# Substitutions in a minibinder against an SMI1/KNR4 family protein

A surface that mixes acidic side chains with aliphatic and aromatic ones poses a double problem: a binder must cover the nonpolar groups without stranding charges away from water or a partner. The target here, an SMI1/KNR4 family protein from Bacilli, presents such a surface to an 82-residue helical minibinder. All structures and binding changes are computed, not measured.

Target sequence: MWMNFISKISEIEEKYGDSVNSGVPNTVFSALMKKHNVWPNNEVMGDYKRFLSQVNGIDFNGFILYGISQKTNPDIIDEDVYDIFEMNIIWHEESSNNSYFFLGESGMSWYVYDTFDRVYKELDLPSGDLVNKYSTLDDLLESVLKTALN

Starting binder: GISEREKEIVKRIRKAVRRGKLQLALYNFMVKKFRSLAEKFPEEIKKELLEKIEKLESLPDINSKESLEIIEEIFDIILENA

The predicted pose of the binder on its target:
């Protein structure tokens, strides 16, 4: 389960005087749920909420999983978070990306939900070619975090 | 010049770049955007932008102090002359 990988990352970060972000508070989730037109669907929103409840994004070993920044909700105190909505606005400047909901990135890949195929994917940087498919967010997170831990 | 929408996207990219260690995906996207936007400025501004972009691309470490300073200079030029 990918939560065990979050715990391992937290242990490593603490060893070097750093920490993983805490989970996003429930009050922030209420505001996020009111943003009806920014989510691909309720399943993705619910799965991502579960991730955010454990950790507000990840930036570890060159692997980034997006979170919620102060830009999206002023109650967020975390400063070093790649905001999921801001990053999607940026990536969607390229029209070929419009069908994807971006969840993260690394030096070699984007991690997305494909709204047409209704599956999670790893896409090659910079080609956008398919590298892997995942039926659930849990499977994507497990793959990414396991790789980030080597 | 550039449109208000283009200014907003440039500001969003700048903020994303400032978050921490610059990742290759965002770097490549940013440089491509810089080159595209440079074409929209008068020749003197365009020449200055392209020279800085070429200098930036010559640097081996995209996260070096020199790289990050040039990136900030390019953002300043684009937004001041928008």

Each design is made from, and compared with, the best so far, called the reference. Residues belong to the binder unless identified as the target's. The starting binder has no reliably predicted position on the target.

(1) With tyrosine in place of Arg5 in helix 1 and histidine in place of Lys32 in helix 2, the binder is predicted to bind much as before. Neither version docks convincingly, so no contacts can be compared, and the reference stays.

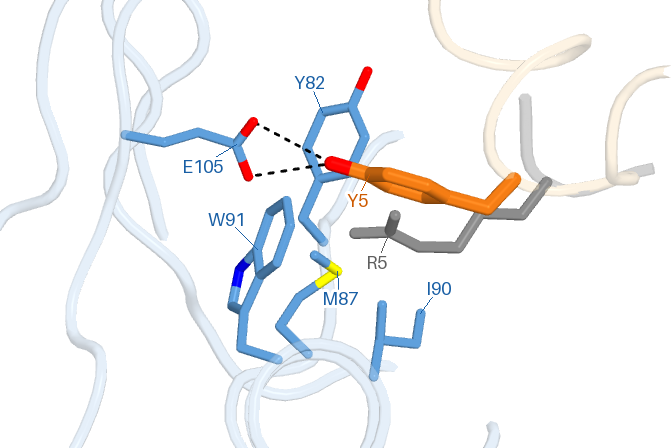
Tyrosine (orange) in place of Arg5 (gray), with the old binder laid onto the new pose and target Tyr82, Met87, Ile90, Trp91 and Glu105 in blue. Here and below, any dashes link polar atoms that lie close in one sampled model; only those that persist from model to model count as bonds in the text.

(2) Versus the reference, a design with methionine in place of Ile9 and glutamate in place of Arg12 is predicted to bind worse. Helix 1 loses a branched side chain and has a charge reversed, but without a dependable pose neither change can be blamed.

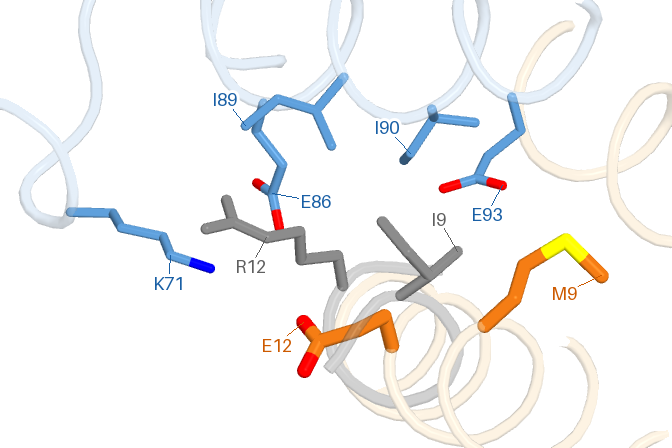
Methionine at 9 and glutamate at 12, with target Lys71, Glu86, Ile89, Ile90 and Glu93.

(3) Bearing leucine in place of Arg19 and lysine in place of Leu26, the binder is expected to bind less strongly. A positive charge leaves helix 1 and another appears on helix 2, but the placement remains too uncertain to explain the loss.

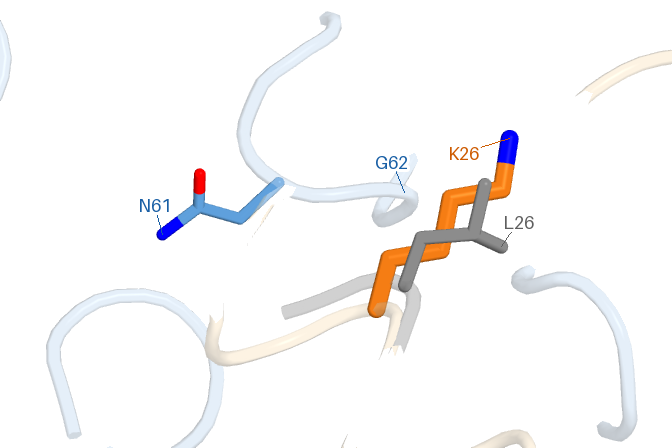
Lysine at 26, with the old binder overlaid and target Asn61 and Gly62 drawn.

(4) Threonine in place of Ile9, with alanine in place of both Arg19 and Lys32, lowers the predicted affinity. All three side chains shrink, and again no trustworthy interface emerges. The starting binder remains the reference.

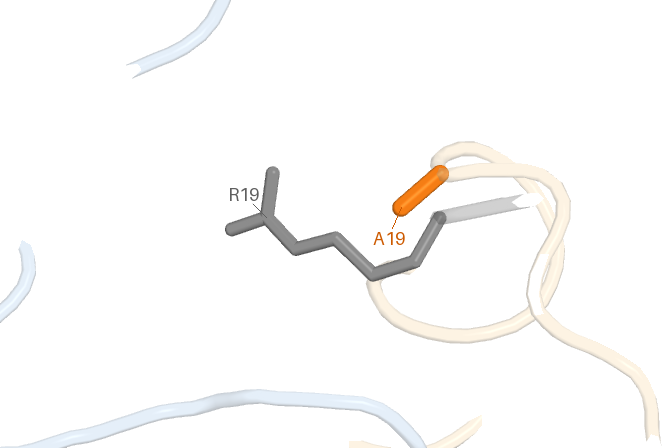
Alanine at 19, with the old binder overlaid and no target residue close enough to draw.

(5) With aspartate in place of Glu8, the binder is predicted to bind more tightly, and this design becomes the reference. The complex now takes a definite pose, yet Asp8 in helix 1 makes no persistent target contact. It keeps the charge on a side chain one methylene shorter, and the contacts do not explain the gain.

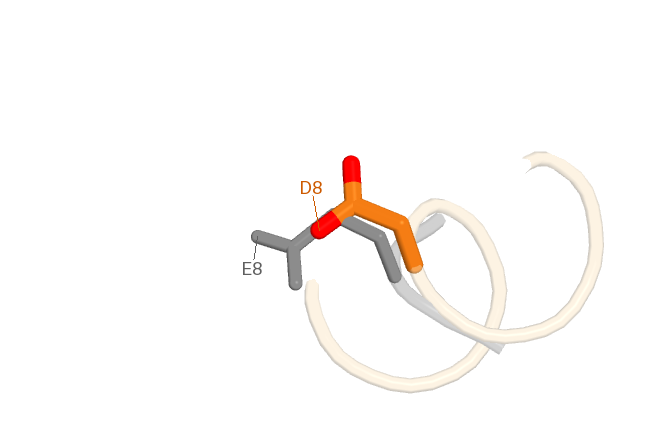
Aspartate at 8, with no target residue close enough to draw.

(6) Against the reference, glutamine in place of Glu6, asparagine in place of Lys15 and proline in place of Leu24 improve modelled binding, and all are kept. Position 6 has no lasting target contact either way. Lys15 lies near target Lys71, so neutral Asn15, which only grazes it, may relieve repulsion.

Pro24 sits at the start of helix 2, where proline is usually well tolerated, and rests on target Gly107, which leucine hardly reaches. Ala25 gains contact with target Trp91, while Arg19 loses its hold on target Glu79 and Tyr82. No single substitution can be credited.

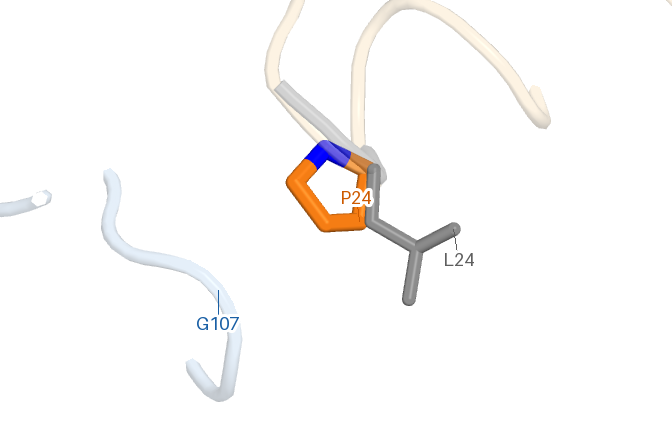
Proline in place of Leu24, with target Gly107.

(7) Carrying tyrosine in place of Arg19 and glutamine in place of Lys33, the binder is predicted to bind far less strongly. In the reference, Arg19 brushes target Glu79 and Val81, and Lys33 forms a salt bridge with target Glu93. The variant has no reliable pose, leaving open whether the new ring or the lost charges are responsible.

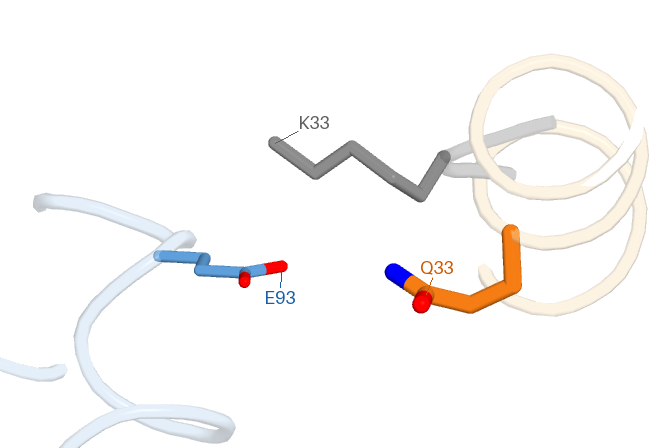
Glutamine in place of Lys33, with target Glu93.

(8) Leucine in place of Ala16 and arginine in place of Gln23 raise the computed affinity, and both are carried forward. Leu16 in helix 1 packs against target Met87 and Ile90, which alanine scarcely reaches. In the loop, Arg23 keeps glutamine's contact with target Ile64, adds target Tyr82 and forms a salt bridge with target Glu105.

Better nonpolar coverage and charge pairing plausibly outweigh losses elsewhere, including the backbone hydrogen bond from Lys21 to target Tyr82.

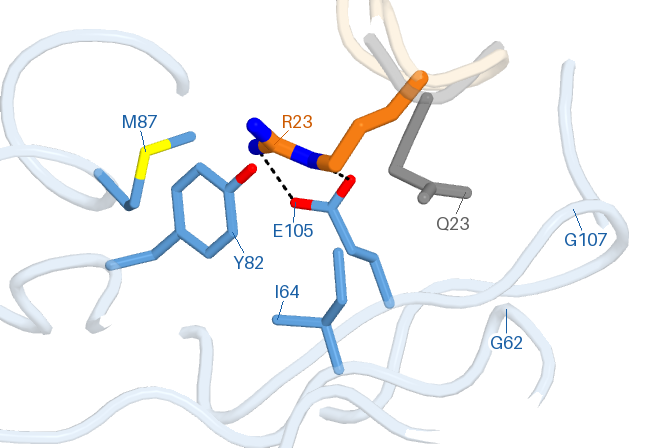
Arginine at 23, with target Gly62, Ile64, Tyr82, Met87, Glu105 and Gly107.

(9) With glutamate in place of Ala25 and tryptophan in place of Phe29, the binder is expected to bind far more weakly. In the reference, these helix 2 residues both touch target Trp91, with Ala25 also against target Glu105 and Leu125, and Phe29 against target Ile90 and Glu94. The variant cannot be placed reliably; an acid beside an acid, an oversized ring, or both may be the cause.

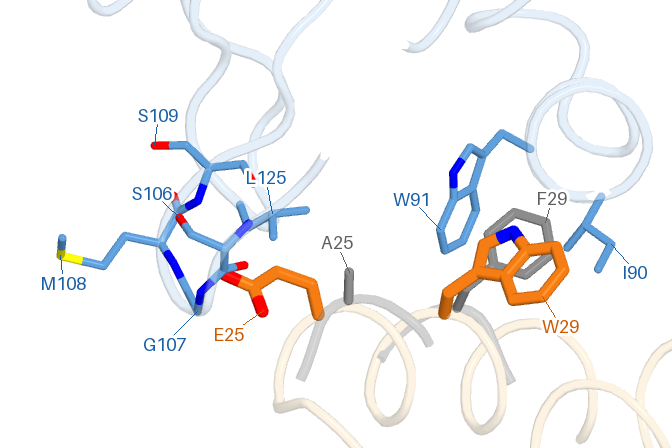
Glutamate at 25 and tryptophan at 29, laid onto the earlier pose, with target residues including Ile90, Trp91 and Leu125.

(10) Relative to the reference, methionine in place of Ala25 gives worse predicted binding. It retains alanine's partners and also reaches target Ser109 and Trp110. More contact is therefore not necessarily better: the space probably suits a methyl group more than a long, flexible chain.

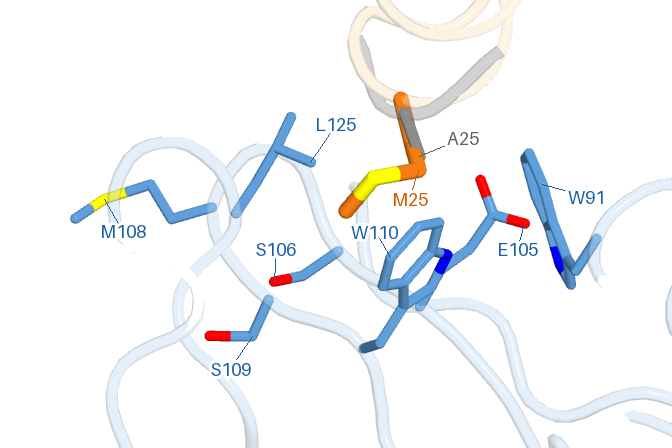
Methionine at 25, with target residues including Trp91, Glu105, Ser109, Trp110 and Leu125.

(11) Bearing asparagine in place of Ile9 and tryptophan in place of Phe29, the binder is modelled as binding far less strongly. Ile9 lies against target Ile89 and Glu93, packing that a small polar amide would probably reproduce poorly. The pose becomes uncertain, as in design 9, which casts suspicion on the shared tryptophan without isolating it.

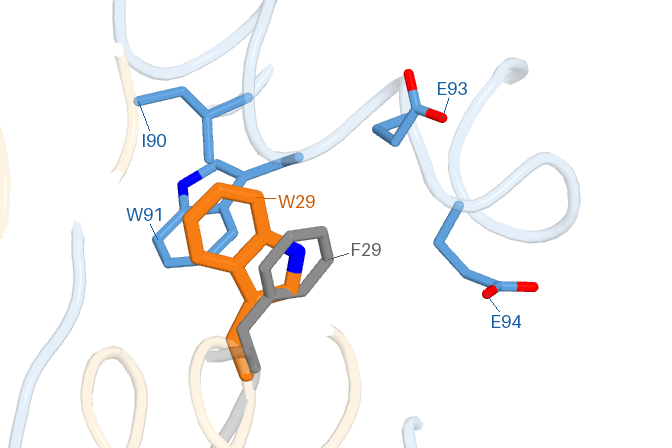
Tryptophan at 29, laid onto the earlier pose, with target Ile90, Trp91, Glu93 and Glu94.

(12) Valine in place of Asn28 and leucine in place of Lys33 raise the predicted affinity sharply, giving a new reference. Asn28 has no stable partner, whereas Val28 brings helix 2 against target Leu125 and Pro126, a nonpolar pair suited to its methyl groups. Leu33 gives up the salt bridge to target Glu93 and only skims that residue.

Meanwhile Lys32 pairs with target Glu94, and Ala25 reaches target Trp110. The added nonpolar burial is a likely contributor, though neither substitution is tested alone, and the Lys33 bridge is evidently dispensable here.

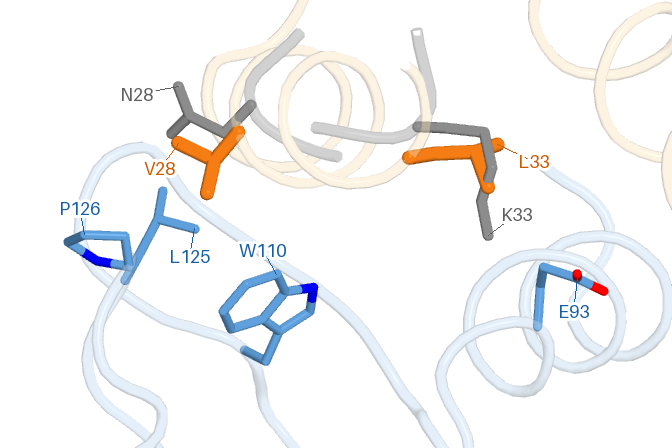
Valine at 28 and leucine at 33, with target Glu93, Trp110, Leu125 and Pro126.

(13) With alanine in place of Arg19 and glutamine in place of Pro24, the binder is predicted to bind far less tightly. In the current reference, Arg19 hydrogen-bonds to the backbone of target Val81 and leans on target Tyr82; alanine does neither. Gln24 still meets target Gly107, but Ala25 loses target Trp110. Losing either arginine's reach or proline's rigidity could contribute.

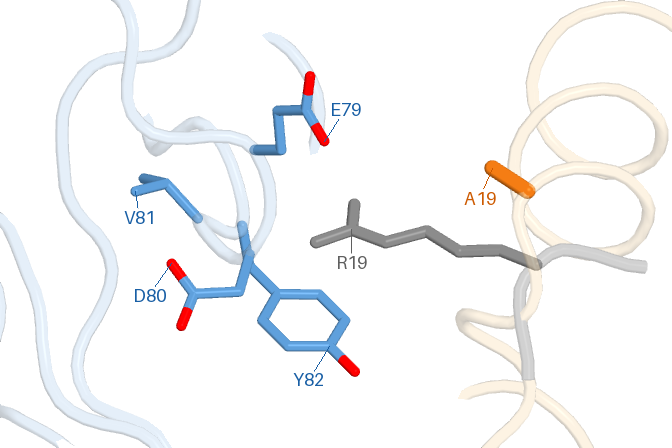
Alanine at 19, with target Glu79, Asp80, Val81 and Tyr82.

(14) Versus the reference, glutamine in place of Arg5 and methionine in place of Ile71 give better computed binding, and both are retained. Gln5 trades a salt bridge with target Glu93 for a glancing contact, and position 71 in helix 4 has no steady partner on the target before or after. The contacts do not account for the improvement.

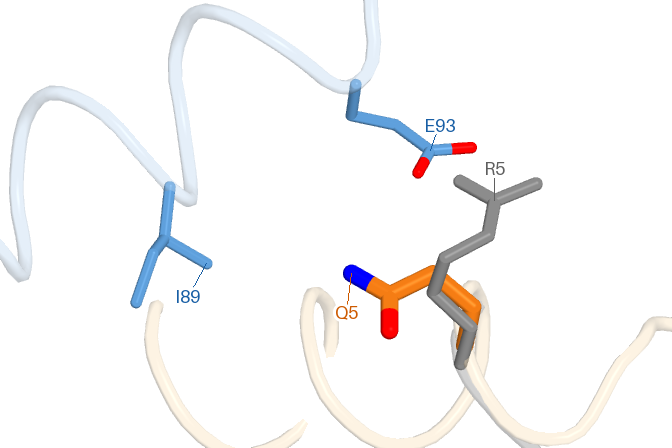
Glutamine at 5, with target Ile89 and Glu93.

(15) Carrying methionine in place of Pro24, isoleucine in place of Val28 and methionine in place of Ile62, the binder has about the same predicted strength, so the reference stands. Met24 touches target Leu125 as well as Gly107, Ile28 keeps valine's partners, and loop position 62 remains unengaged. Extra bulk at this patch appears to add little.

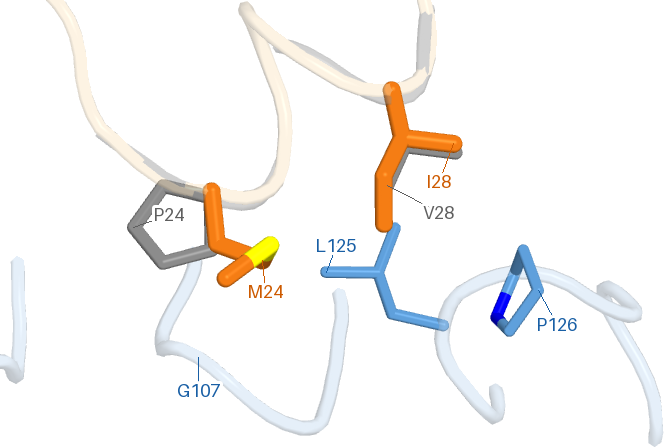
Methionine at 24 and isoleucine at 28, with target Gly107, Leu125 and Pro126.

(16) Phenylalanine in place of Ile9 lowers the modelled affinity sharply. The ring keeps contact with target Glu93 but meets target Ile90 instead of Ile89. One helical turn away, Arg12 loses its packing on target Ile90 and its salt bridge with target Glu86, while Arg19 approaches the like-charged target Lys71. The ring seems to disturb the seating of helix 1.

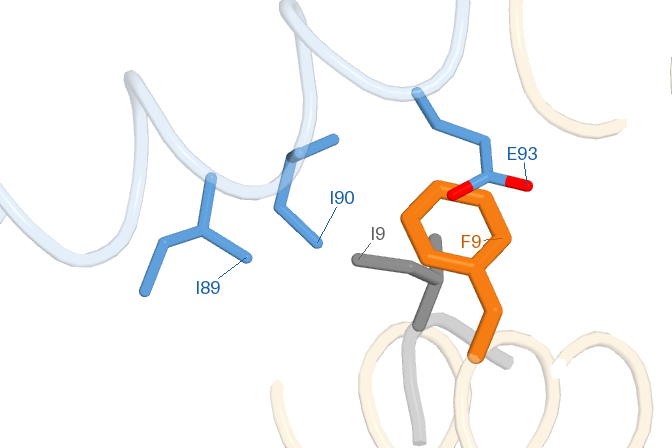
Phenylalanine at 9, with target Ile89, Ile90 and Glu93.

(17) With glutamate in place of Ala25 and valine in place of Phe29, the binder is expected to bind far more weakly. Glu25 puts negative charge beside target Glu105 and loses alanine's packing on target Trp91 and Trp110. Val29 keeps target Trp91 but no longer covers target Ile90 or Glu94, and Pro24 loses its packing on target Gly107. Repulsion and reduced coverage are both plausible causes.

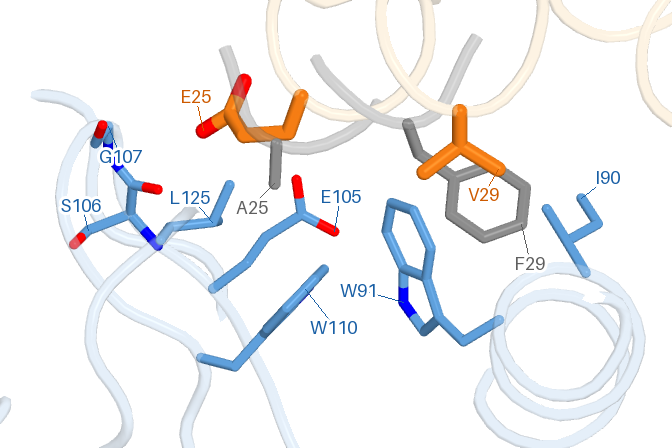
Glutamate at 25 and valine at 29, with target residues including Ile90, Trp91, Glu105, Trp110 and Leu125.

Design 14 is the best overall, with a confidently modelled interface and far better predicted binding than the start. It accumulates the substitutions of designs 5, 6, 8, 12 and 14.

Final binder: GISEQQKDIVKRIRNLVRRGKLRPALYVFMVKLFRSLAEKFPEEIKKELLEKIEKLESLPDINSKESLEIMEEIFDIILENA

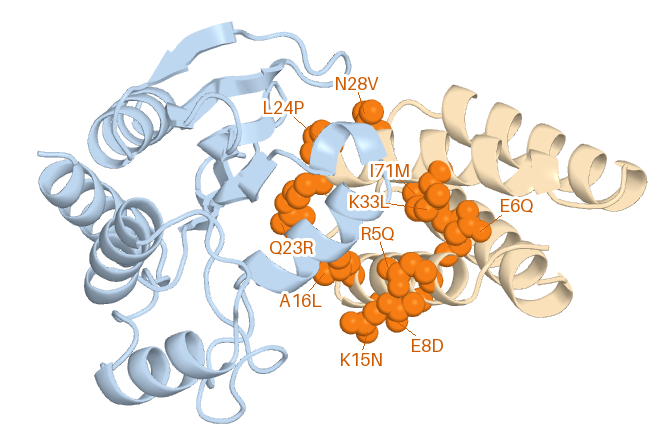
The final complex, with the target pale blue, the binder pale orange and side chains that differ from the start as orange spheres.

The predictions favor a closely fitted nonpolar center. On helix 2, this means a small Ala25 against target Trp91, Glu105, Trp110 and Leu125, Leu26 and Phe29 on target Trp91, and a branched aliphatic residue at 28 on target Leu125 and Pro126, with Pro24 over target Gly107. On helix 1, aliphatic Ile9, Ile13 and Leu16 cover target Ile89, Ile90 and Met87, respectively.

Around this center, the favored design pairs basic Arg12, Arg23 and Lys32 with target Glu86, Asp59 and Glu94, while Lys21 hydrogen-bonds to the target loop at Glu79, Val81 and Tyr82. Salt bridges to target Glu93 appear unnecessary.

The predictions argue most directly against phenylalanine at 9 and methionine at 25. On the evidence of combined substitutions only, they also disfavor an acid at 25, tryptophan or valine at 29, and replacing Arg19.